# Exploring a nanobody interface with a Pseudomonas fimbrial protein

Our target is a fimbrial-type adhesion domain-containing protein from Pseudomonas: MKRQIIAVSLLMVASSVQFANAAASDGTINFTGAITAETCTINVNNNGSSPSVILPTVSTAGMNAVGLTKGSTALNFALTACTGTASNASVFFQGGSGITVNGTVANTAPSGVAATGIALQINDSGNFPVTIGSSNQLTSSLTPIANGNASMAYTVQYVTTNPAPTAGKFAGAVMYSINYQ

Here is the starting nanobody, numbered sequentially rather than by an antibody scheme: DVQLVESGGGLVQPGGSLRLSCAASGFTFSTYAMGWFRQAPGKEREFIGAIGPGGINPYYAVSEKGRFTISRDNSKNTLYLQMNSLRPEDTAVYYCAAYSGYIASRDRDAYDYWGQGTLVTVSS

Predicted complex (target, then binder):
């Protein structure tokens, strides 16, 4: 008598290919927002909507800790000829390329000449650090629009990212949009 | 394990002063930004002020400027809140919090570690 048990094994293999799949997601992210027809004429430091801001040359002297700032420079937004019904505006500084995970402007100067251990910190009109790219910008630093005008006084300054920054050049950029409410 | 332990709360009369302390352990205190928050009964936790890792320039909520002073002593791993001219509306549980970024934040969701809180009651 020869063994012939193989047929039962083949049936069990066919059944095993019917694994129940788990849900193909780890969760749901909901997005809520709006697009408005509101517009304003934007002027930054009296130099149009996309100026170059010249920062002071500052010494590394005394830069021996993380989070120290030097060289505070005006970054003033003037909105004029505003249309629409929004009561308030703020600047939303956008995250992305050239923005650090801490919400500061990264130094993108070439590595052979770049200062190290330095980023740019933006402060709002209350002198609070802005976390660039953060949605908390949508509810903070709101400025009333009055008679079609708003004025929003920011500052930008160097900030140390380590306790031993090195001298060199700084170059950086941040994109922004106006948040209307 | 990270711990933040607030102390110095208690009962004080209107116009009085208190100094709160927050003892930190389990992380490198000098590299963390620190914040003070409070929660009054029936209200959300609100930002009081923050101080960066370097400890030179504290930042305050507009409503608290001039009455409260934040400082830190990195050699003692301790954060401080000096509160002056206390009012009944300052009655709340006061929390310290720590956040590993190098810029100070008023966003409570940015903070990684929280203390258990200390009760301050301002009442005659």
């Amino acid at each position: 008598m020869k063994r012939q048990i193989i047929a039962v094994s083949l049936l069990m293999v066919a059944s095993s290919v019917q694994f129940a799949n788990a849900a193909a997601s780890d969760g749901t992210i909901n997005f809520t927002g709006a697009i408005t027809a509101e517009t304003c004429t934007i002027n930054v430091n009296n130099n149009g909507s996309s100026p170059s801001v010249i920062l002071p040359t500052v010494s590394t002297a005394g830069m021996n800790a993380v989070g120290l700032t030097k060289g505070s420079t005006a970054l003033n937004f003037a909105l004029t000829a505003c249309t629409g019904t929004a009561s308030n505006a703020s600047v939303f500084f956008q995250g992305g390329s050239g923005i650090t995970v801490n919400g500061t402007v990264a130094n993108t100067a070439p590595s052979g000449v770049a200062a190290t251990g330095i980023a740019l910190q933006i402060n709002d009109s209350g002198n609070f650090p802005v976390t660039i790219g953060s949605s908390n910008q949508l509810t903070s630093s709101l400025t009333p629009i009055a008679n079609g005008n708003a004025s929003m006084a920011y500052t930008v300054q160097y900030v140390t990212t380590n306790p031993a920054p090195t001298a060199g050049k700084f170059a950086g950029a941040v994109m922004y949009s106006i948040n209307y409410q | 394990d990270v711990q933040l332990v607030e102390s110095g709360g208690g009962l004080v009369q209107p116009g009085g002063s208190l100094r709160l302390s927050c003892a930190a352990s389990g992380f490198t205190f000098s590299t963390y930004a620190m914040g003070w928050f409070r929660q009054a009964p029936g209200k959300e936790r609100e930002f009081i002020g923050a101080i960066g890792p370097g400890g030179i320039n504290p930042y305050y909520a507009v409503s608290e400027k001039g009455r409260f002073t934040i400082s830190r002593d990195n050699s003692k791993n301790t954060l401080y809140l000096q509160m002056n001219s206390l009012r009944p509306e300052d009655t709340a549980v006061y929390y310290c919090a720590a956040y590993s970024g190098y810029i100070a934040s008023r966003d409570r969701d940015a903070y990684d570690y929280w203390g258990q809180g200390t009760l301050v009651t301002v009442s005659s």

All the structures and binding outcomes we discuss are computed predictions, not measurements.

## 1. P58A+G101R

We begin with binder P58, in CDR2, which has no lasting target contact, and G101, in CDR3, which grazes target N102. Mutating them to alanine and arginine is expected to help, and this mutant becomes the incumbent, the design we build on.

A58 makes no lasting contact either, while R101 rests against target N102 and hydrogen-bonds to the backbone of target V101. Binder N57 gains a hydrogen bond to target G67's backbone, and binder Y102 loses one to target T100. The arginine's reach may be useful, but we cannot divide the credit between the mutations.

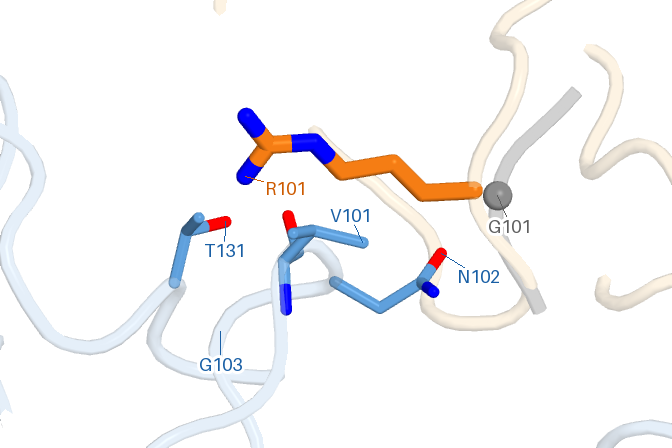
G101R, with the old residue in gray, the new in orange, and target V101, N102, G103 and T131 in blue. In every panel, a dashed line is a polar contact in that particular model; the text follows the consensus of the predictions, so the two can differ.

## 2. R101L+I103H

Now leucine replaces that arginine, and histidine replaces binder I103, which sits against target T104, Q121, P129 and T131. The predicted loss is large. No reliable binding arrangement emerges, so we have no contacts to inspect, though leucine's side chain cannot supply arginine's hydrogen bond.

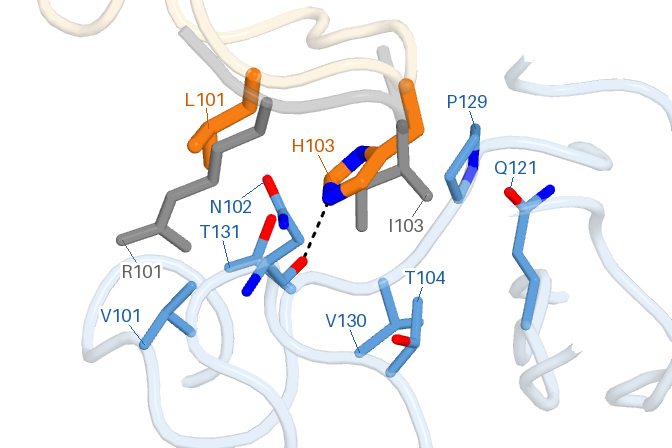
R101L+I103H near target V101, N102, T104 and P129.

## 3. I103F

What if we change only binder I103, offering the same target patch a phenylalanine? The calculation strongly disfavors it.

The ring adds target N102 and V130 to its neighbors, and binder Y99 and R101 engage target T131. However, binder P53 leaves target V66, and binder Y102 loses its backbone hydrogen bond to target N102. The extra bulk seems to unsettle contacts elsewhere.

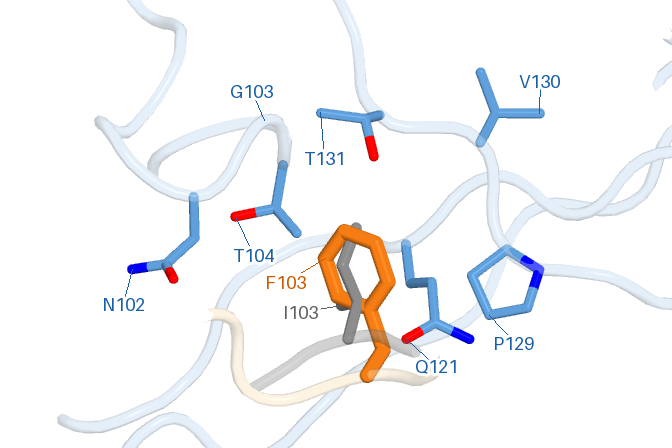
I103F among target N102, T104, Q121, P129 and V130.

## 4. Y99R+I103W

Here binder Y99, which only brushes target T131, becomes arginine, while tryptophan takes isoleucine's place against target T104 and P129. This mutant badly underperforms in silico and yields no trustworthy complex. Crowding by tryptophan is plausible, but either mutation could contribute.

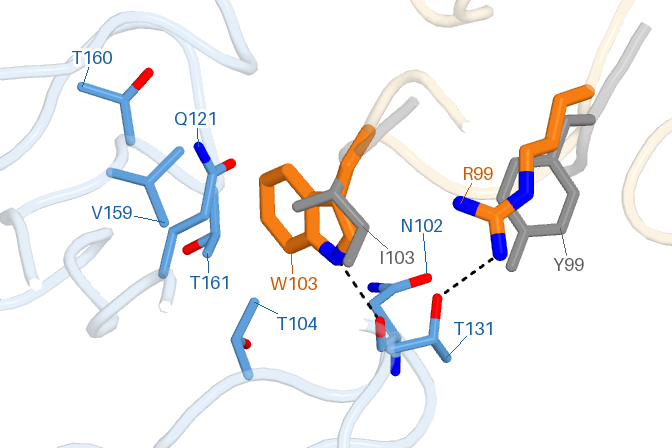
Y99R+I103W with target T104, Q121 and T131.

## 5. Y59M

Over in CDR2, binder Y59 lies against target N127, F128 and P129. With methionine there, the modelled interaction gets weaker. M59 still meets target F128 and P129 but lets go of N127, suggesting that a flexible chain covers this stretch less well than a flat ring.

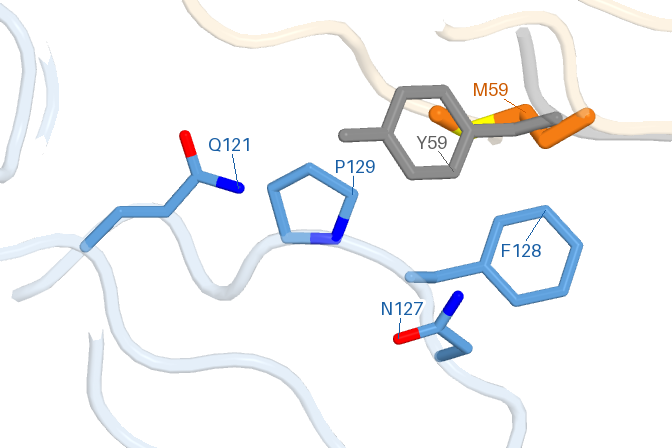
Y59M beside target N127, F128 and P129.

## 6. Y59W

Next, tryptophan replaces the same tyrosine along target N127 to P129. This is expected to hurt.

W59 stays against target F128 and P129 and hydrogen-bonds to the N127 backbone. Yet binder G54 and N57 lose their hydrogen bonds to the target backbone at V66 and G67, and binder I56 comes off target L68. Accommodating the larger ring probably displaces the rest of CDR2.

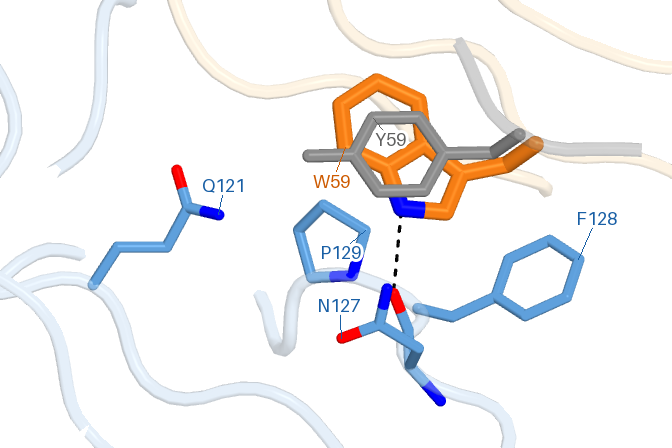
Y59W alongside target Q121, N127, F128 and P129.

## 7. D107Y

Back in CDR3, binder D107 touches N136, in a target helix. Tyrosine here brings a predicted gain, and we carry it into the new incumbent.

Y107 spans target N136 and S140. Hydrogen bonds also appear from binder Y99 to target T131 and from binder D109 to target N136. The broader side chain may help settle the loop against the target.

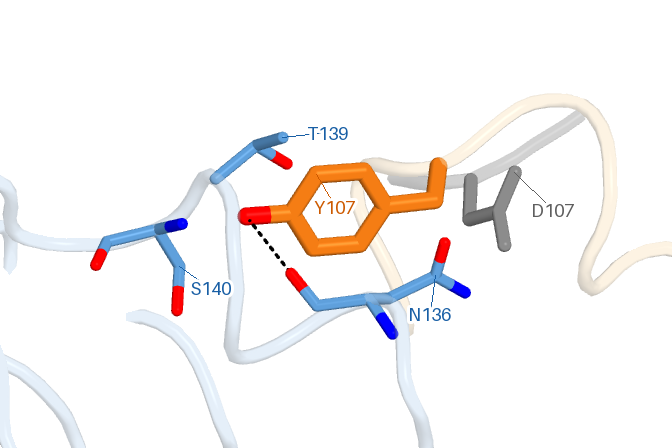
D107Y next to target N136, T139 and S140.

## 8. I103F

With Y107 in place, phenylalanine again replaces binder I103, whose partners remain target T104, Q121, P129 and T131. The modelled interaction gets much weaker.

The ring reaches target N102, and binder R101 bonds to that residue's backbone, but binder Y102 once more loses its backbone hydrogen bond there. The repetition suggests that a ring at 103 disturbs its neighbor.

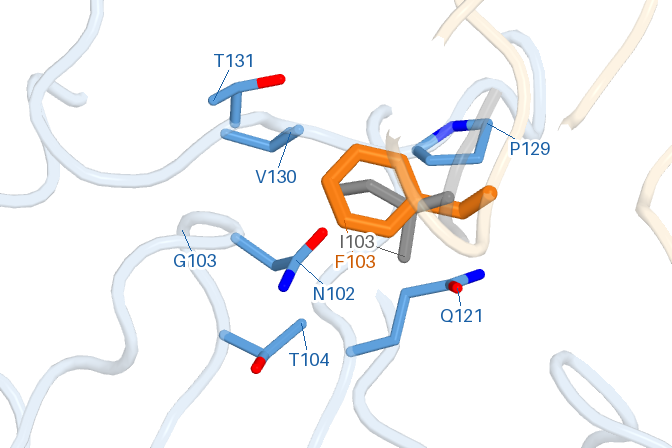
I103F surrounded by target N102, T104, Q121, P129 and T131.

## 9. I56V+Y102F

Binder I56, touching target L68, becomes valine, and binder Y102 becomes phenylalanine. That tyrosine nestles among target V66, N102, T104, V159 and T161, hydrogen-bonding to T104 and, through its backbone, to N102. The pair is disfavored by the calculation.

Both replacements keep their packing partners, but the bond to target T104 disappears with the hydroxyl. That could explain the result, although the shorter valine may also cost something.

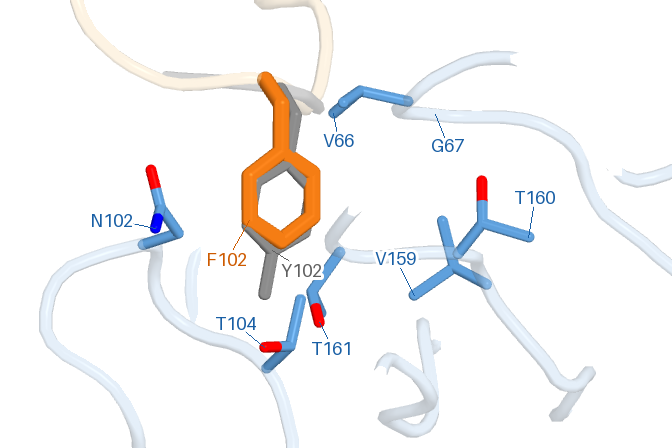
Y102F amid target V66, N102, T104, V159 and T161.

## 10. R101H+I103P

Histidine now replaces binder R101, which bonds to target V101's backbone, and proline replaces I103 on the patch around target Q121. We see a large predicted loss.

H101 bonds to target N102 instead, and P103 retains only target Q121 and P129. Binder Y102 parts from target T104, and binder Y99 loses its bond to target T131. Proline may distort the loop, but its effect isn't isolated.

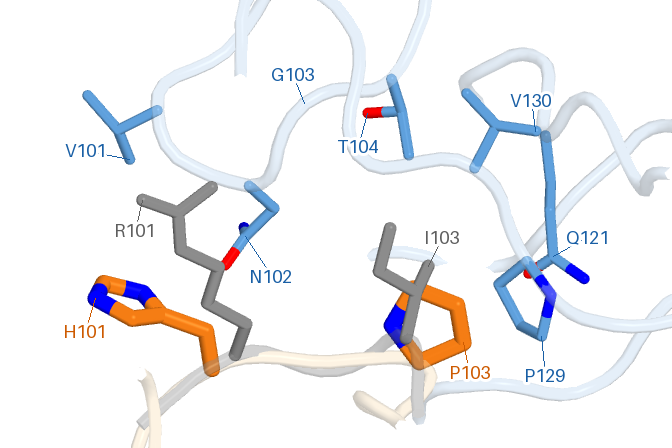
R101H+I103P with target V101, N102, T104, Q121 and P129.

## 11. Y102S

Consider serine in place of binder Y102, whose contacts run from target V66 and T104 to V159 and T161. This is expected to hurt considerably.

S102 keeps the backbone hydrogen bond to target N102 and adds a side-chain bond, but the ring's packing is gone, and binder I103 slips off target T131. A hydroxyl apparently cannot stand in for a broad aromatic surface.

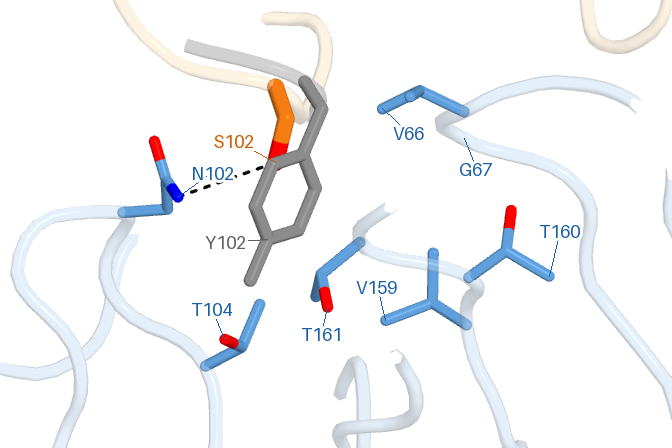
Y102S near target V66, N102, T104 and V159.

## 12. I103L+Y107D

We swap binder I103, beside target T104, Q121, P129 and T131, for leucine, and return Y107, on target N136 and S140, to aspartate. The mutant underperforms the incumbent in silico.

L103 misses target T131, D107 misses target S140, and the hydrogen bonds from binder Y99 and D109 vanish. Undoing the earlier gain might be explanation enough, so leucine's own effect stays uncertain.

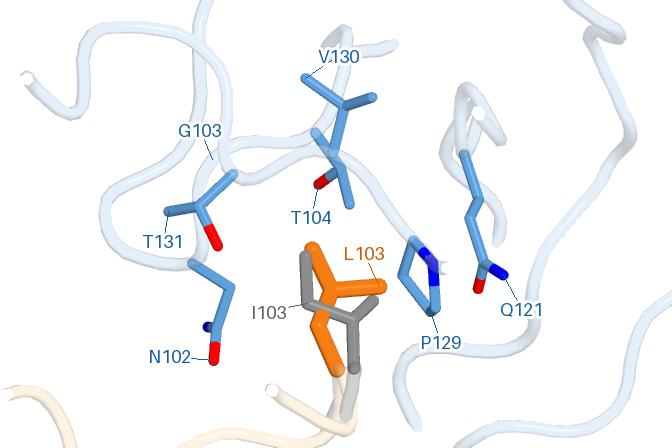
I103L beside target T104, Q121, P129 and T131.

## 13. R101L+I103R

This time binder R101, which engages target V101 and N102, becomes leucine, while I103, against target T104 and P129, becomes arginine. The calculation heavily disfavors the combination and cannot place the nanobody with confidence. A long, charged side chain may fit poorly where isoleucine sat, but we have no contacts to confirm that.

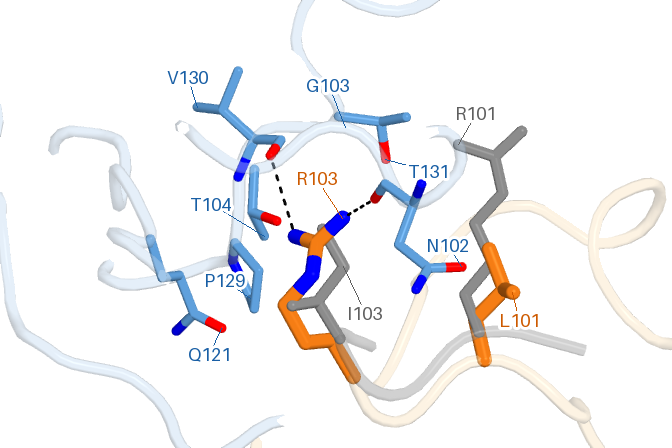
R101L+I103R near target N102, T104, Q121 and P129.

## 14. P53L

In the incumbent's CDR2, P53 leans on target V66 and G67. Substituting leucine makes the modelled interaction far weaker. L53 touches only V66, and binder G54 loses its backbone-to-backbone hydrogen bond with that target residue. Proline's rigidity probably holds the turn in position for this bond.

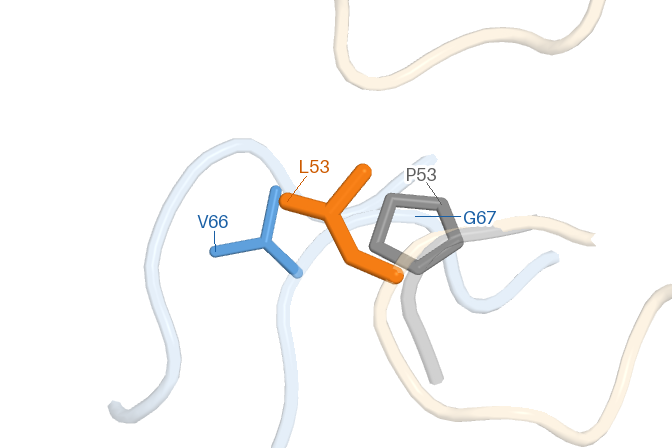
P53L next to target V66 and G67.

## 15. R101E

Let's reverse the charge at binder R101, the partner of target V101 and N102. Glutamate produces a steep predicted loss.

E101 touches and hydrogen-bonds to target N102 but gives up the target V101 backbone. Binder Y102 loses its backbone bond to target N102, and binder Y99 and I103 lose their hold on target T131. Arginine can donate a hydrogen bond to a backbone carbonyl and glutamate cannot, which may matter as much as charge.

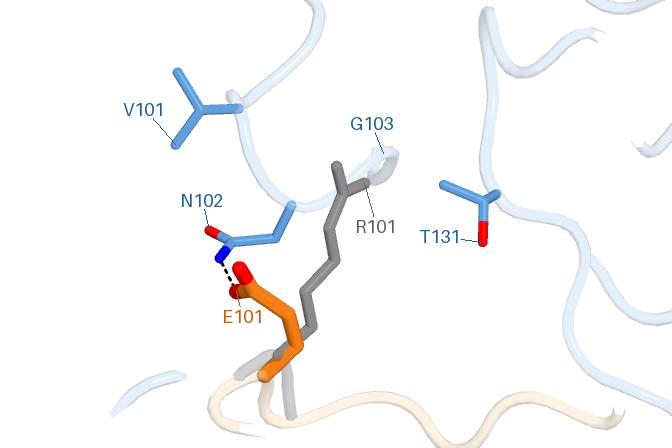
R101E with target V101, N102, G103 and T131.

## 16. I56D+Y107D

Aspartate goes in at both binder I56, which meets target L68, and Y107, which covers target N136 and S140. The modelled interaction weakens.

D56 still touches target L68, but D107 scarcely reaches target N136, and binder D109 loses its hydrogen bond there. A charge beside leucine may be unfavorable, though the reversion at 107 could itself account for the drop.

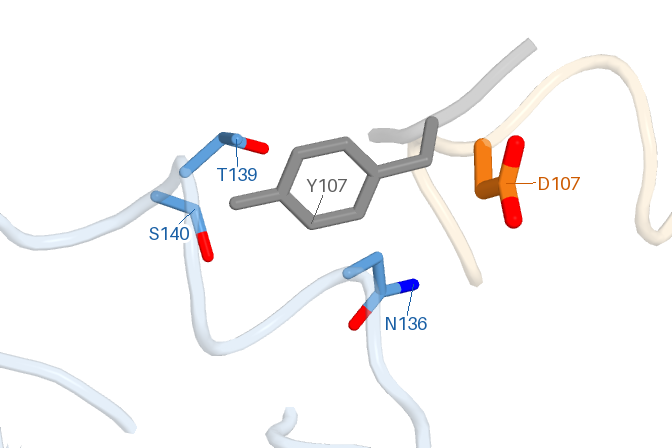
Y107D alongside target N136, T139 and S140.

## 17. Y59T+Y102N

Threonine replaces binder Y59, along target N127 to P129, and asparagine replaces binder Y102, among target V66, T104 and V159. This mutant is strongly disfavored by the calculation, with no dependable bound structure to examine. Lost aromatic packing is a reasonable guess, given the earlier mutants at both positions.

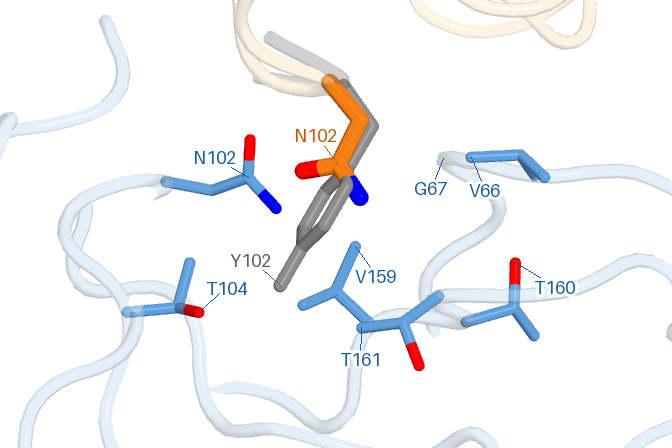
Y102N among target V66, N102, T104, V159 and T161.

## What this target wants

The best design overall carries P58A+G101R+D107Y. It far outperforms the start in silico, and its interface is predicted with confidence.

Here is its sequence: DVQLVESGGGLVQPGGSLRLSCAASGFTFSTYAMGWFRQAPGKEREFIGAIGPGGINAYYAVSEKGRFTISRDNSKNTLYLQMNSLRPEDTAVYYCAAYSRYIASRYRDAYDYWGQGTLVTVSS

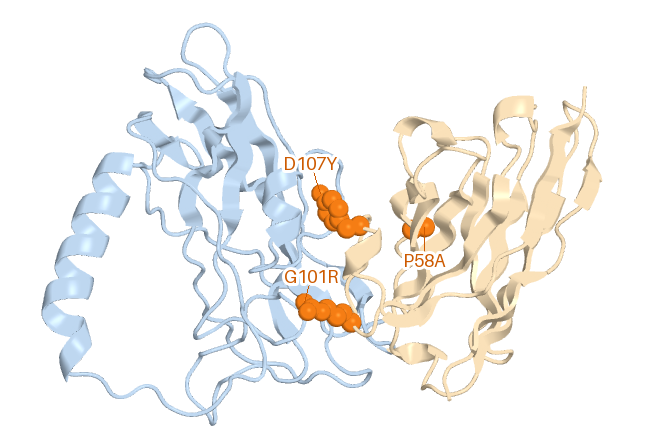
The whole final complex, with the target in pale blue, the binder in pale orange, and side chains that differ from the start as orange spheres.

In the binder's CDR3, the predictions favor a long hydrogen-bond donor, arginine, at 101, although its gain arrives together with P58A. They favor tyrosine at 102, offering both a ring for packing and a hydroxyl for target T104, and a compact, branched isoleucine at 103. Tyrosine at 107 covers target N136 and S140, supported by hydrogen bonds from binder Y99 and D109.

In CDR2, they favor a rigid proline at 53 and tyrosine at 59, with G54 and N57 bonded to the target backbone and, less certainly, hydrophobic I56 against target L68. Binder F47 and R106 also touch target F128, and R106 forms a salt bridge with target D124, though no mutant tests them.

The predictions argue against bulky rings at binder position 103, and more tentatively against proline or charge there. They also discourage an acid at 101 or 107, a small polar residue at 102, leucine at 53, and methionine or tryptophan at 59. Above all, they favor side chains that add contact while leaving the neighboring backbone hydrogen bonds intact.